# Designing an antibody Fv against a Clostridium XkdX family protein

The target, an XkdX family protein from Clostridium: MTKILENLINNKYYSTKEEVEQKLNVFFAFNVLTQEEYTKLMQLVEEKYKESVVEDNKQEEATA

The starting Fv, numbered sequentially along each chain: VH: QVQLVQSGAEVKKPGASVKVSCKAFGYLFKYDFIHWVRQAPGQGLEWVGWIIRRNALTRYAQKFQGRVTMTRDTSISTAYMELSRLRSDDTAVYYCARTTWGDEDYSVSWGQGTMVTVSS VL: DIQMTQSPSSVSASVGDRVTIACQASQYIDYYVNWYQQRPGKAPQLLIYKATNLASGVPSRFSGSGSGTDFTLTINSLQPEDFATYYCQQDGYTPLTFGGGTKLEIK

All structures and binding outcomes here are computed, and none rests on an experiment.

## Design 1

Is heavy-chain W101->S + light-chain Y31->K predicted to bind less well than the baseline, the best design so far? No, about as well, so the starting Fv remains the baseline.

In CDR-H3, W101 rests against target E36 and T39, and its backbone hydrogen-bonds to target Q43. Serine gives up the packing but still bonds to Q43, suggesting that the large ring is dispensable here. Light-chain position 31 makes no lasting contact either way.

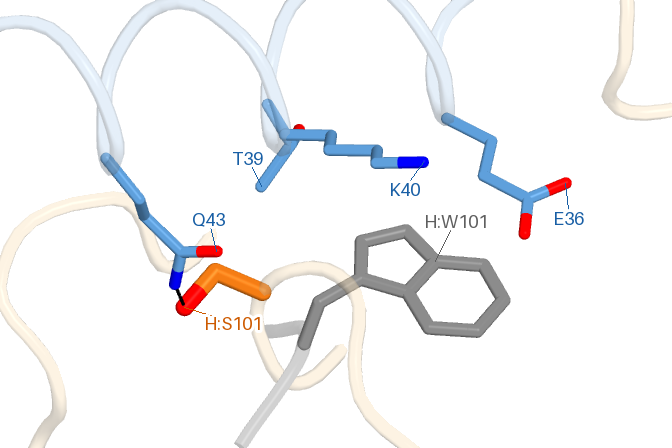
Heavy-chain W101->S is shown with the old side chain gray, the new one orange, and target E36, T39, K40 and Q43 blue. Only one of the repeated predictions is pictured each time, with dashes for its possible hydrogen bonds; the text goes by what most predictions agree on, which may be fewer bonds.

## Design 2

Is heavy-chain F33->R a help, a hindrance or neither for predicted binding? A hindrance.

F33 in CDR-H1 nestles against target F28, Q35 and Y38. The arginine variant cannot be placed reliably, but a flexible, charged side chain probably suits this largely aromatic patch poorly.

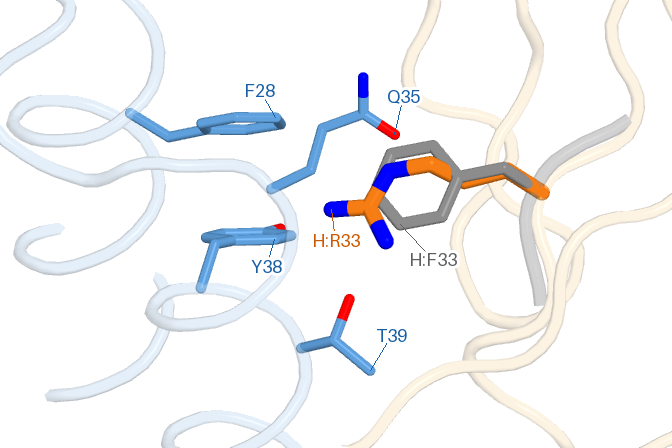
Heavy-chain F33->R is overlaid on the baseline pose beside target F28, Q35 and Y38.

## Design 3

Does heavy-chain L28->I + light-chain Y93->L raise computed affinity? No, it is about unchanged, and the baseline stays.

In CDR-L3, Y93 lies against target N31 and T34, while leucine reaches only N31, apparently at little cost. Heavy-chain position 28 has no stable contact before or after.

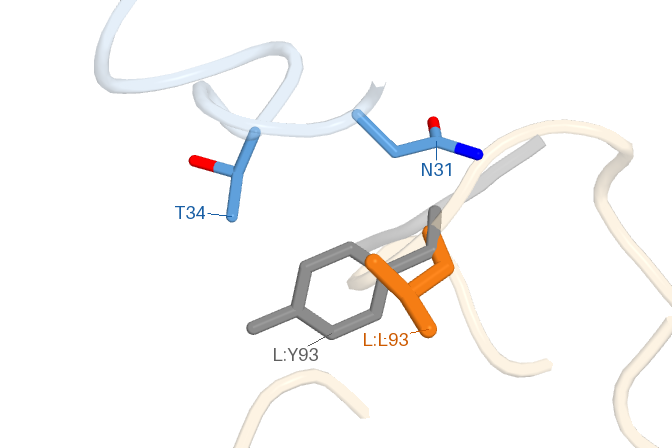
Light-chain Y93->L appears with target N31 and T34.

## Design 4

Is heavy-chain I52->Y + light-chain Y32->L expected to bind less well than the baseline? No, about as well, and neither mutation is kept.

I52 in CDR-H2 touches target Y38, while Y32 in CDR-L1 meets target T34 and hydrogen-bonds to E36. The variant's pose is uncertain, so contacts cannot explain the tolerance.

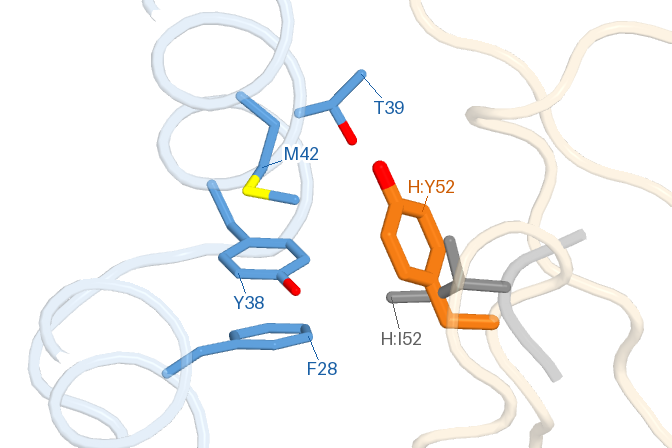
Heavy-chain I52->Y appears with target F28, Y38, T39 and M42.

## Design 5

Does heavy-chain Y27->F + Y31->F help modelled binding, hinder it or do neither? It helps, and this design becomes the baseline.

Each mutation removes a hydroxyl from CDR-H1. Where Y31 touches only target M42, F31 also reaches Y38 and T39, although the backbone bond from light-chain D91 to target Q35 disappears. Position 27 has no persistent contact. Closer packing by the more hydrophobic F31 is a plausible cause, but the mutations are not tested separately.

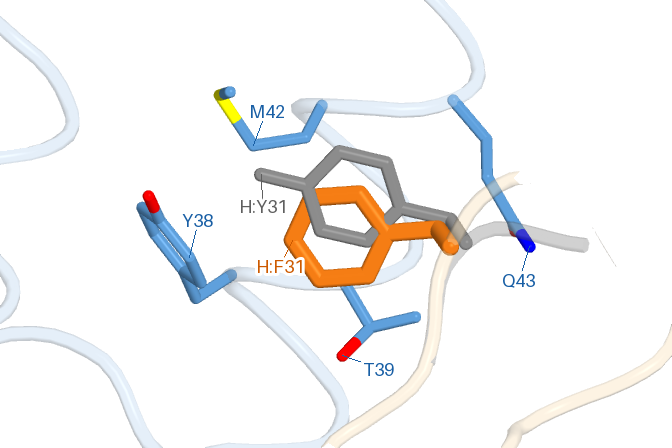
Heavy-chain Y31->F appears with target Y38, T39, M42 and Q43.

## Design 6

Is heavy-chain I52->E a predicted gain-of-affinity mutation? No, computed affinity falls sharply.

Isoleucine offers target Y38 a nonpolar surface, and the glutamate variant has no dependable pose. Since tyrosine is tolerated in design 4, charge seems a likelier problem than size.

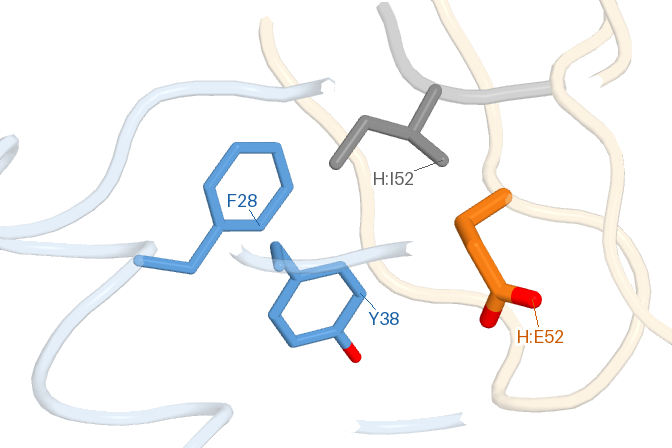
Heavy-chain I52->E appears with target F28 and Y38.

## Design 7

Is heavy-chain W101->K + light-chain T94->H predicted to bind less well than the baseline? Yes, less well.

In this baseline W101 covers target E36, T39 and K40, while T94 in CDR-L3 hydrogen-bonds to target N31 through backbone and side chain. Lysine might repel K40, or histidine might disturb the N31 bonds, but the modelled complex is too uncertain to tell.

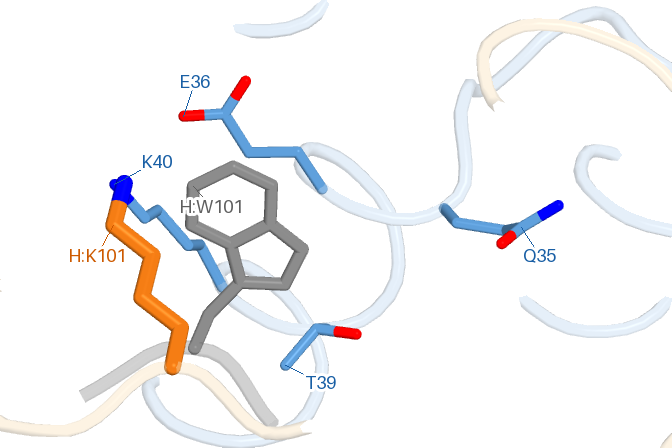
Heavy-chain W101->K is overlaid on the baseline pose beside target Q35, E36, T39 and K40.

## Design 8

What is the verdict on heavy-chain W101->R + light-chain Y93->Q: help, hindrance or neither? A major hindrance to predicted binding.

Both aromatic rings go, one from around target E36, T39 and K40, the other from N31 and T34, and no clear pose emerges. Each position accepts a nonaromatic residue earlier, so the incoming chemistry may be responsible, perhaps positive charge near target K40.

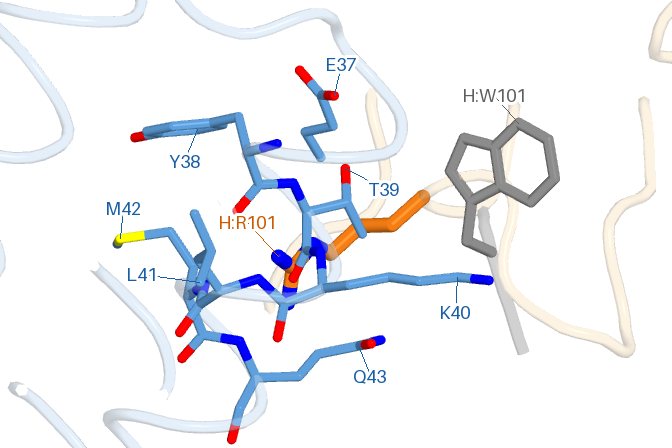
Heavy-chain W101->R is overlaid on the baseline pose beside target T39, K40 and Q43.

## Design 9

Does heavy-chain F33->L improve computed affinity? No, it reduces it.

F33 sits against target F28 and Q35, and the leucine variant's placement is unresolved. With both leucine and arginine faring worse, this site seems to need a flat aromatic ring as well as hydrophobicity.

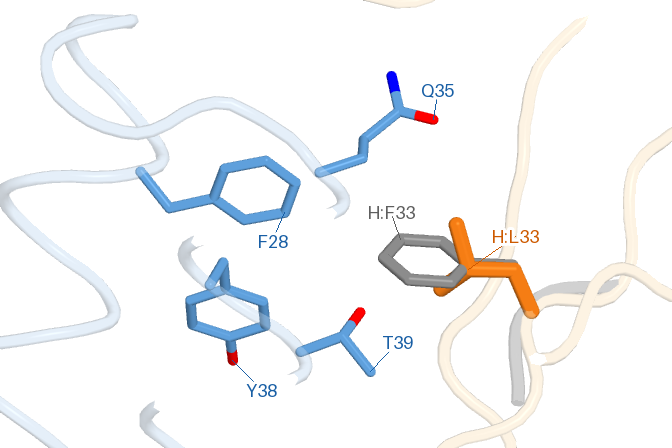
Heavy-chain F33->L is overlaid on the baseline pose beside target F28, Q35 and Y38.

## Design 10

Is heavy-chain R54->Y expected to bind less well than the baseline? No, it is predicted to bind better, and it becomes the baseline.

R54 in CDR-H2 forms salt bridges with target E21 and E46 but lies near the positive target K17. Tyrosine hydrogen-bonds to E21 and rests against E21 and M42, probably trading repulsion for packing. Heavy-chain K30 takes over the E46 salt bridge, itself coming near K17, while heavy-chain F31 loses contact with target Y38 and T39.

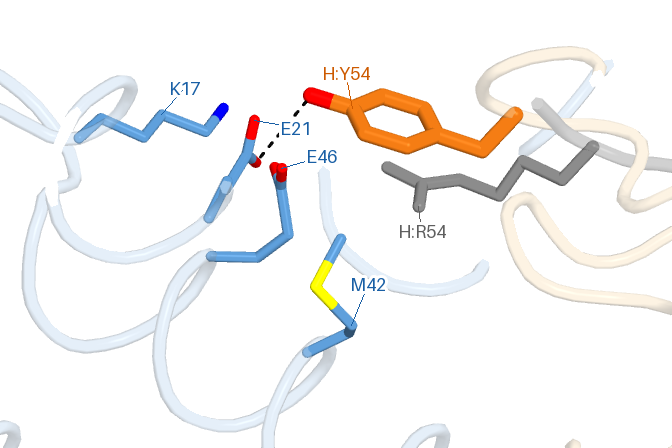
Heavy-chain R54->Y appears with target K17, E21, M42 and E46.

## Design 11

Is heavy-chain K30->Q + light-chain T94->I a help, a hindrance or neither? A severe hindrance to modelled binding.

Neutral glutamine cannot keep the salt bridges from K30 to target E46 and E61. Isoleucine may also unsettle the backbone bond from T94 to target N31. Without a trustworthy pose, either explanation is tentative.

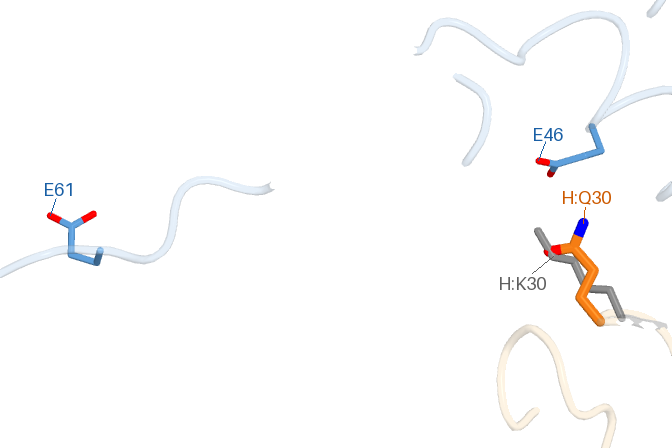
Heavy-chain K30->Q appears with target E46 and E61.

## Design 12

Is heavy-chain R53->Y a gain-of-affinity mutation? No, predicted affinity drops steeply.

Neither residue at this CDR-H2 position holds a steady contact with the target, so the contacts leave the loss unexplained.

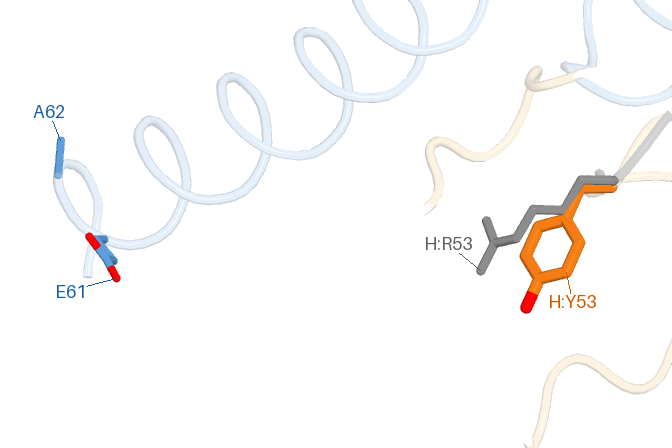
Heavy-chain R53->Y appears with target E61 and A62.

## Design 13

Is heavy-chain N55->I + R59->Y predicted to bind less well than the baseline? Yes, far less well.

In CDR-H2, N55 hydrogen-bonds to target Y38 and R59 leans on target A29. Isoleucine's side chain cannot form that bond, and a rigid tyrosine may fit poorly in place of flexible arginine. The new arrangement is uncertain.

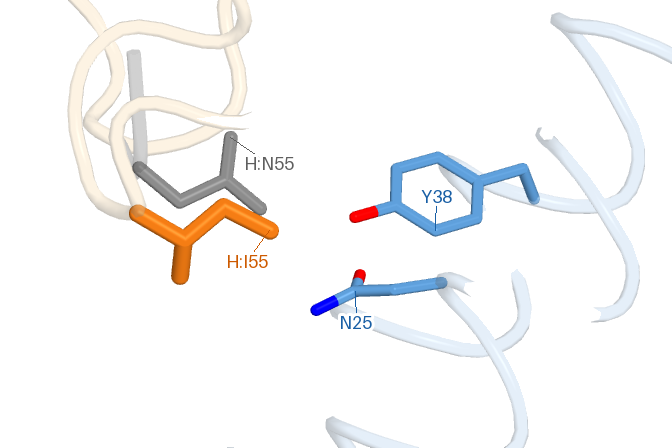
Heavy-chain N55->I appears with target N25 and Y38.

## Design 14

Does heavy-chain N55->D + L57->Y help computed binding, hinder it or do neither? It hinders it greatly.

Aspartate replaces the neutral amide bonded to target Y38 with a charged group that cannot donate a hydrogen bond. Tyrosine adds bulk where L57 meets target N25. Either could be costly, and no reliable pose distinguishes them.

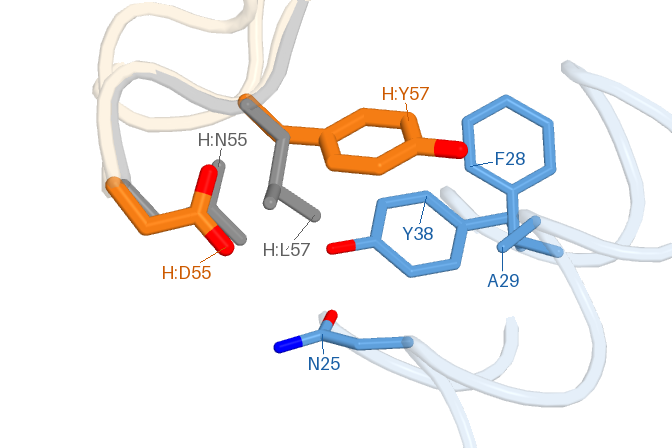
Heavy-chain N55->D + L57->Y is overlaid on the baseline pose beside target N25, F28, A29 and Y38.

## Design 15

Does heavy-chain F31->Y + T100->S raise predicted affinity? No, it lowers it.

Like F31, tyrosine touches target M42 and Q43, but it exchanges packing against E46 for a hydrogen bond. Position 100 in CDR-H3 has no lasting contact in either form. Together with design 5, this suggests a preference for phenylalanine, though neither comparison isolates it. A new hydrogen bond need not repay the cost of stripping water from polar groups.

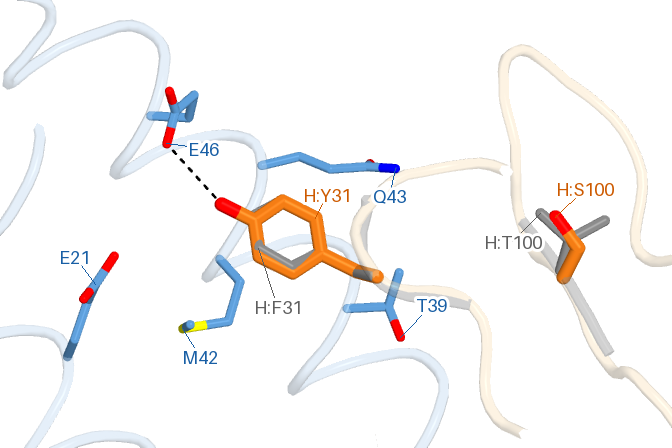
Heavy-chain F31->Y + T100->S appears with target T39, M42, Q43 and E46.

## Design 16

Is heavy-chain K30->W + light-chain Y32->F expected to bind less well than the baseline? Yes, much less well.

Tryptophan lies against target M42, Q43 and E46 but forfeits the salt bridges to E46 and E61. The pose shifts: heavy-chain F31 moves from target Q43 and E46 to Y38 and T39, and heavy-chain Y54 stops packing against target E21. Light-chain position 32 keeps its contact with target T34, making the heavy-chain mutation the likelier, though unproven, cause.

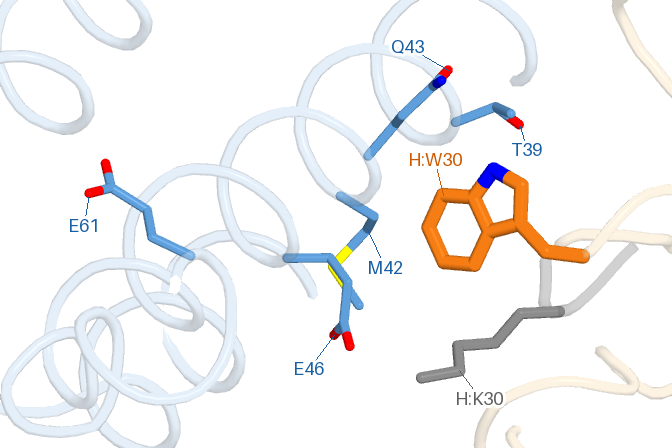
Heavy-chain K30->W appears with target M42, Q43, E46 and E61.

## Design 17

What is the verdict on heavy-chain Y54->F + light-chain G92->F: help, hindrance or neither? A hindrance to predicted binding.

Lacking the hydroxyl, F54 keeps target M42 but loses both the hydrogen bond and the packing at E21. In CDR-L3, F92 presses against target T34, which glycine only grazes. The lost E21 contacts may outweigh that gain, or replacing glycine may strain the loop.

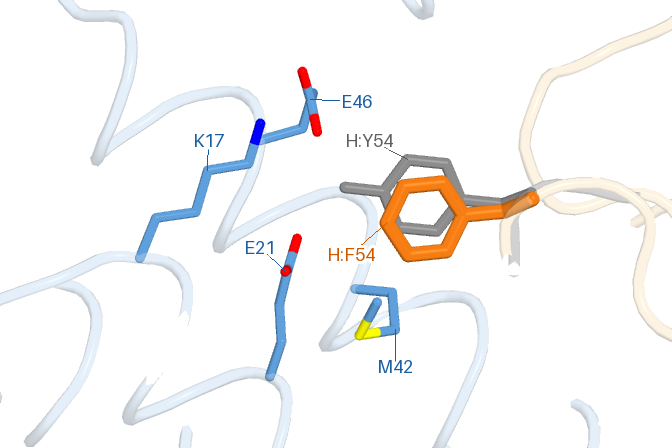
Heavy-chain Y54->F appears with target K17, E21, M42 and E46.

## Design 18

Does light-chain A55->D + L96->D raise computed affinity? Yes, by a large margin, and both mutations are carried forward.

L96 in CDR-L3 has no stable target contact, whereas D96 hydrogen-bonds to target Q35, a carboxylate being a good partner for an amide. Position 55 in CDR-L2 makes no steady contact either way.

Elsewhere, the backbones of heavy-chain G102 and D103 gain hydrogen bonds to target K40, and heavy-chain W101 trades K40 for Q35. Packing is lost between heavy-chain I52 and target F28, and between light-chain K50 and target E36. The new polar bonds plausibly explain the gain, but the credit belongs to the pair of mutations.

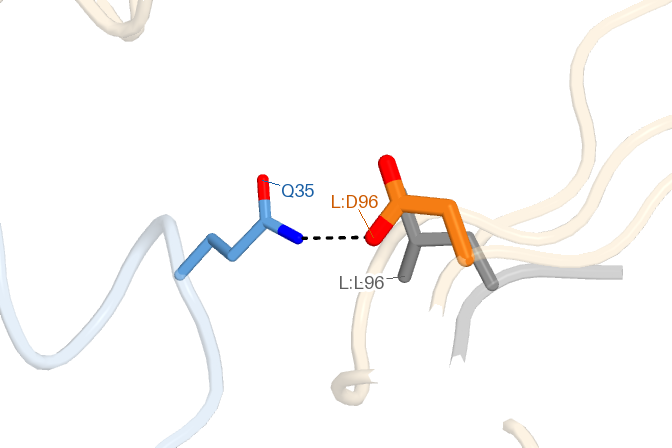
Light-chain L96->D appears with target Q35.

## What this target wants from a binder

Design 18 is the best overall and is predicted to bind far better than the start, with a confidently modelled interface. It carries heavy-chain Y27->F + Y31->F + R54->Y and light-chain A55->D + L96->D.

Its sequence: VH: QVQLVQSGAEVKKPGASVKVSCKAFGFLFKFDFIHWVRQAPGQGLEWVGWIIRYNALTRYAQKFQGRVTMTRDTSISTAYMELSRLRSDDTAVYYCARTTWGDEDYSVSWGQGTMVTVSS VL: DIQMTQSPSSVSASVGDRVTIACQASQYIDYYVNWYQQRPGKAPQLLIYKATNLDSGVPSRFSGSGSGTDFTLTINSLQPEDFATYYCQQDGYTPDTFGGGTKLEIK

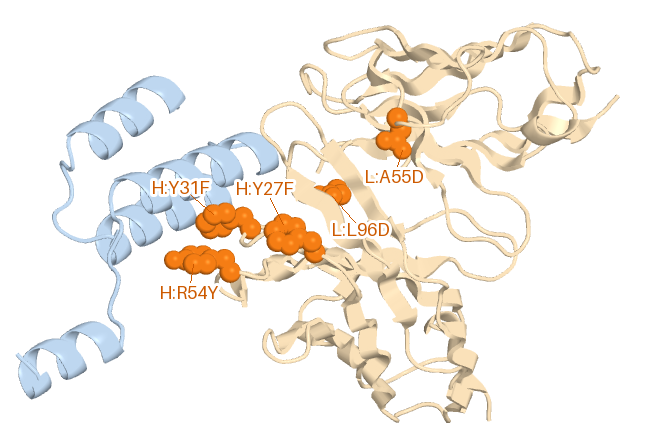
The final complex shows the target in pale blue, the binder in pale orange and the side chains that differ from the start as orange spheres.

The predictions favor aromatic and nonpolar heavy-chain residues against the target's helices: F33 and W50 on target F28, I52 on Y38, and F31 and Y54 on M42. Polar contacts accompany this packing, with heavy-chain Y54 hydrogen-bonding to target E21, heavy-chain N55 to target Y38, and heavy-chain K30 pairing its charge with target E46.

From the light chain they favor mostly polar partners. Its D96 side chain and its D91 and G92 backbones engage target Q35, its Y32 and K50 meet target E36, and its T94 backbone holds target N31.

They disfavor arginine or leucine at heavy-chain 33, glutamate at 52 and tyrosine at 53. Paired mutations caution less firmly against positive charge at heavy-chain 101 and against replacing heavy-chain K30, heavy-chain N55 or light-chain T94.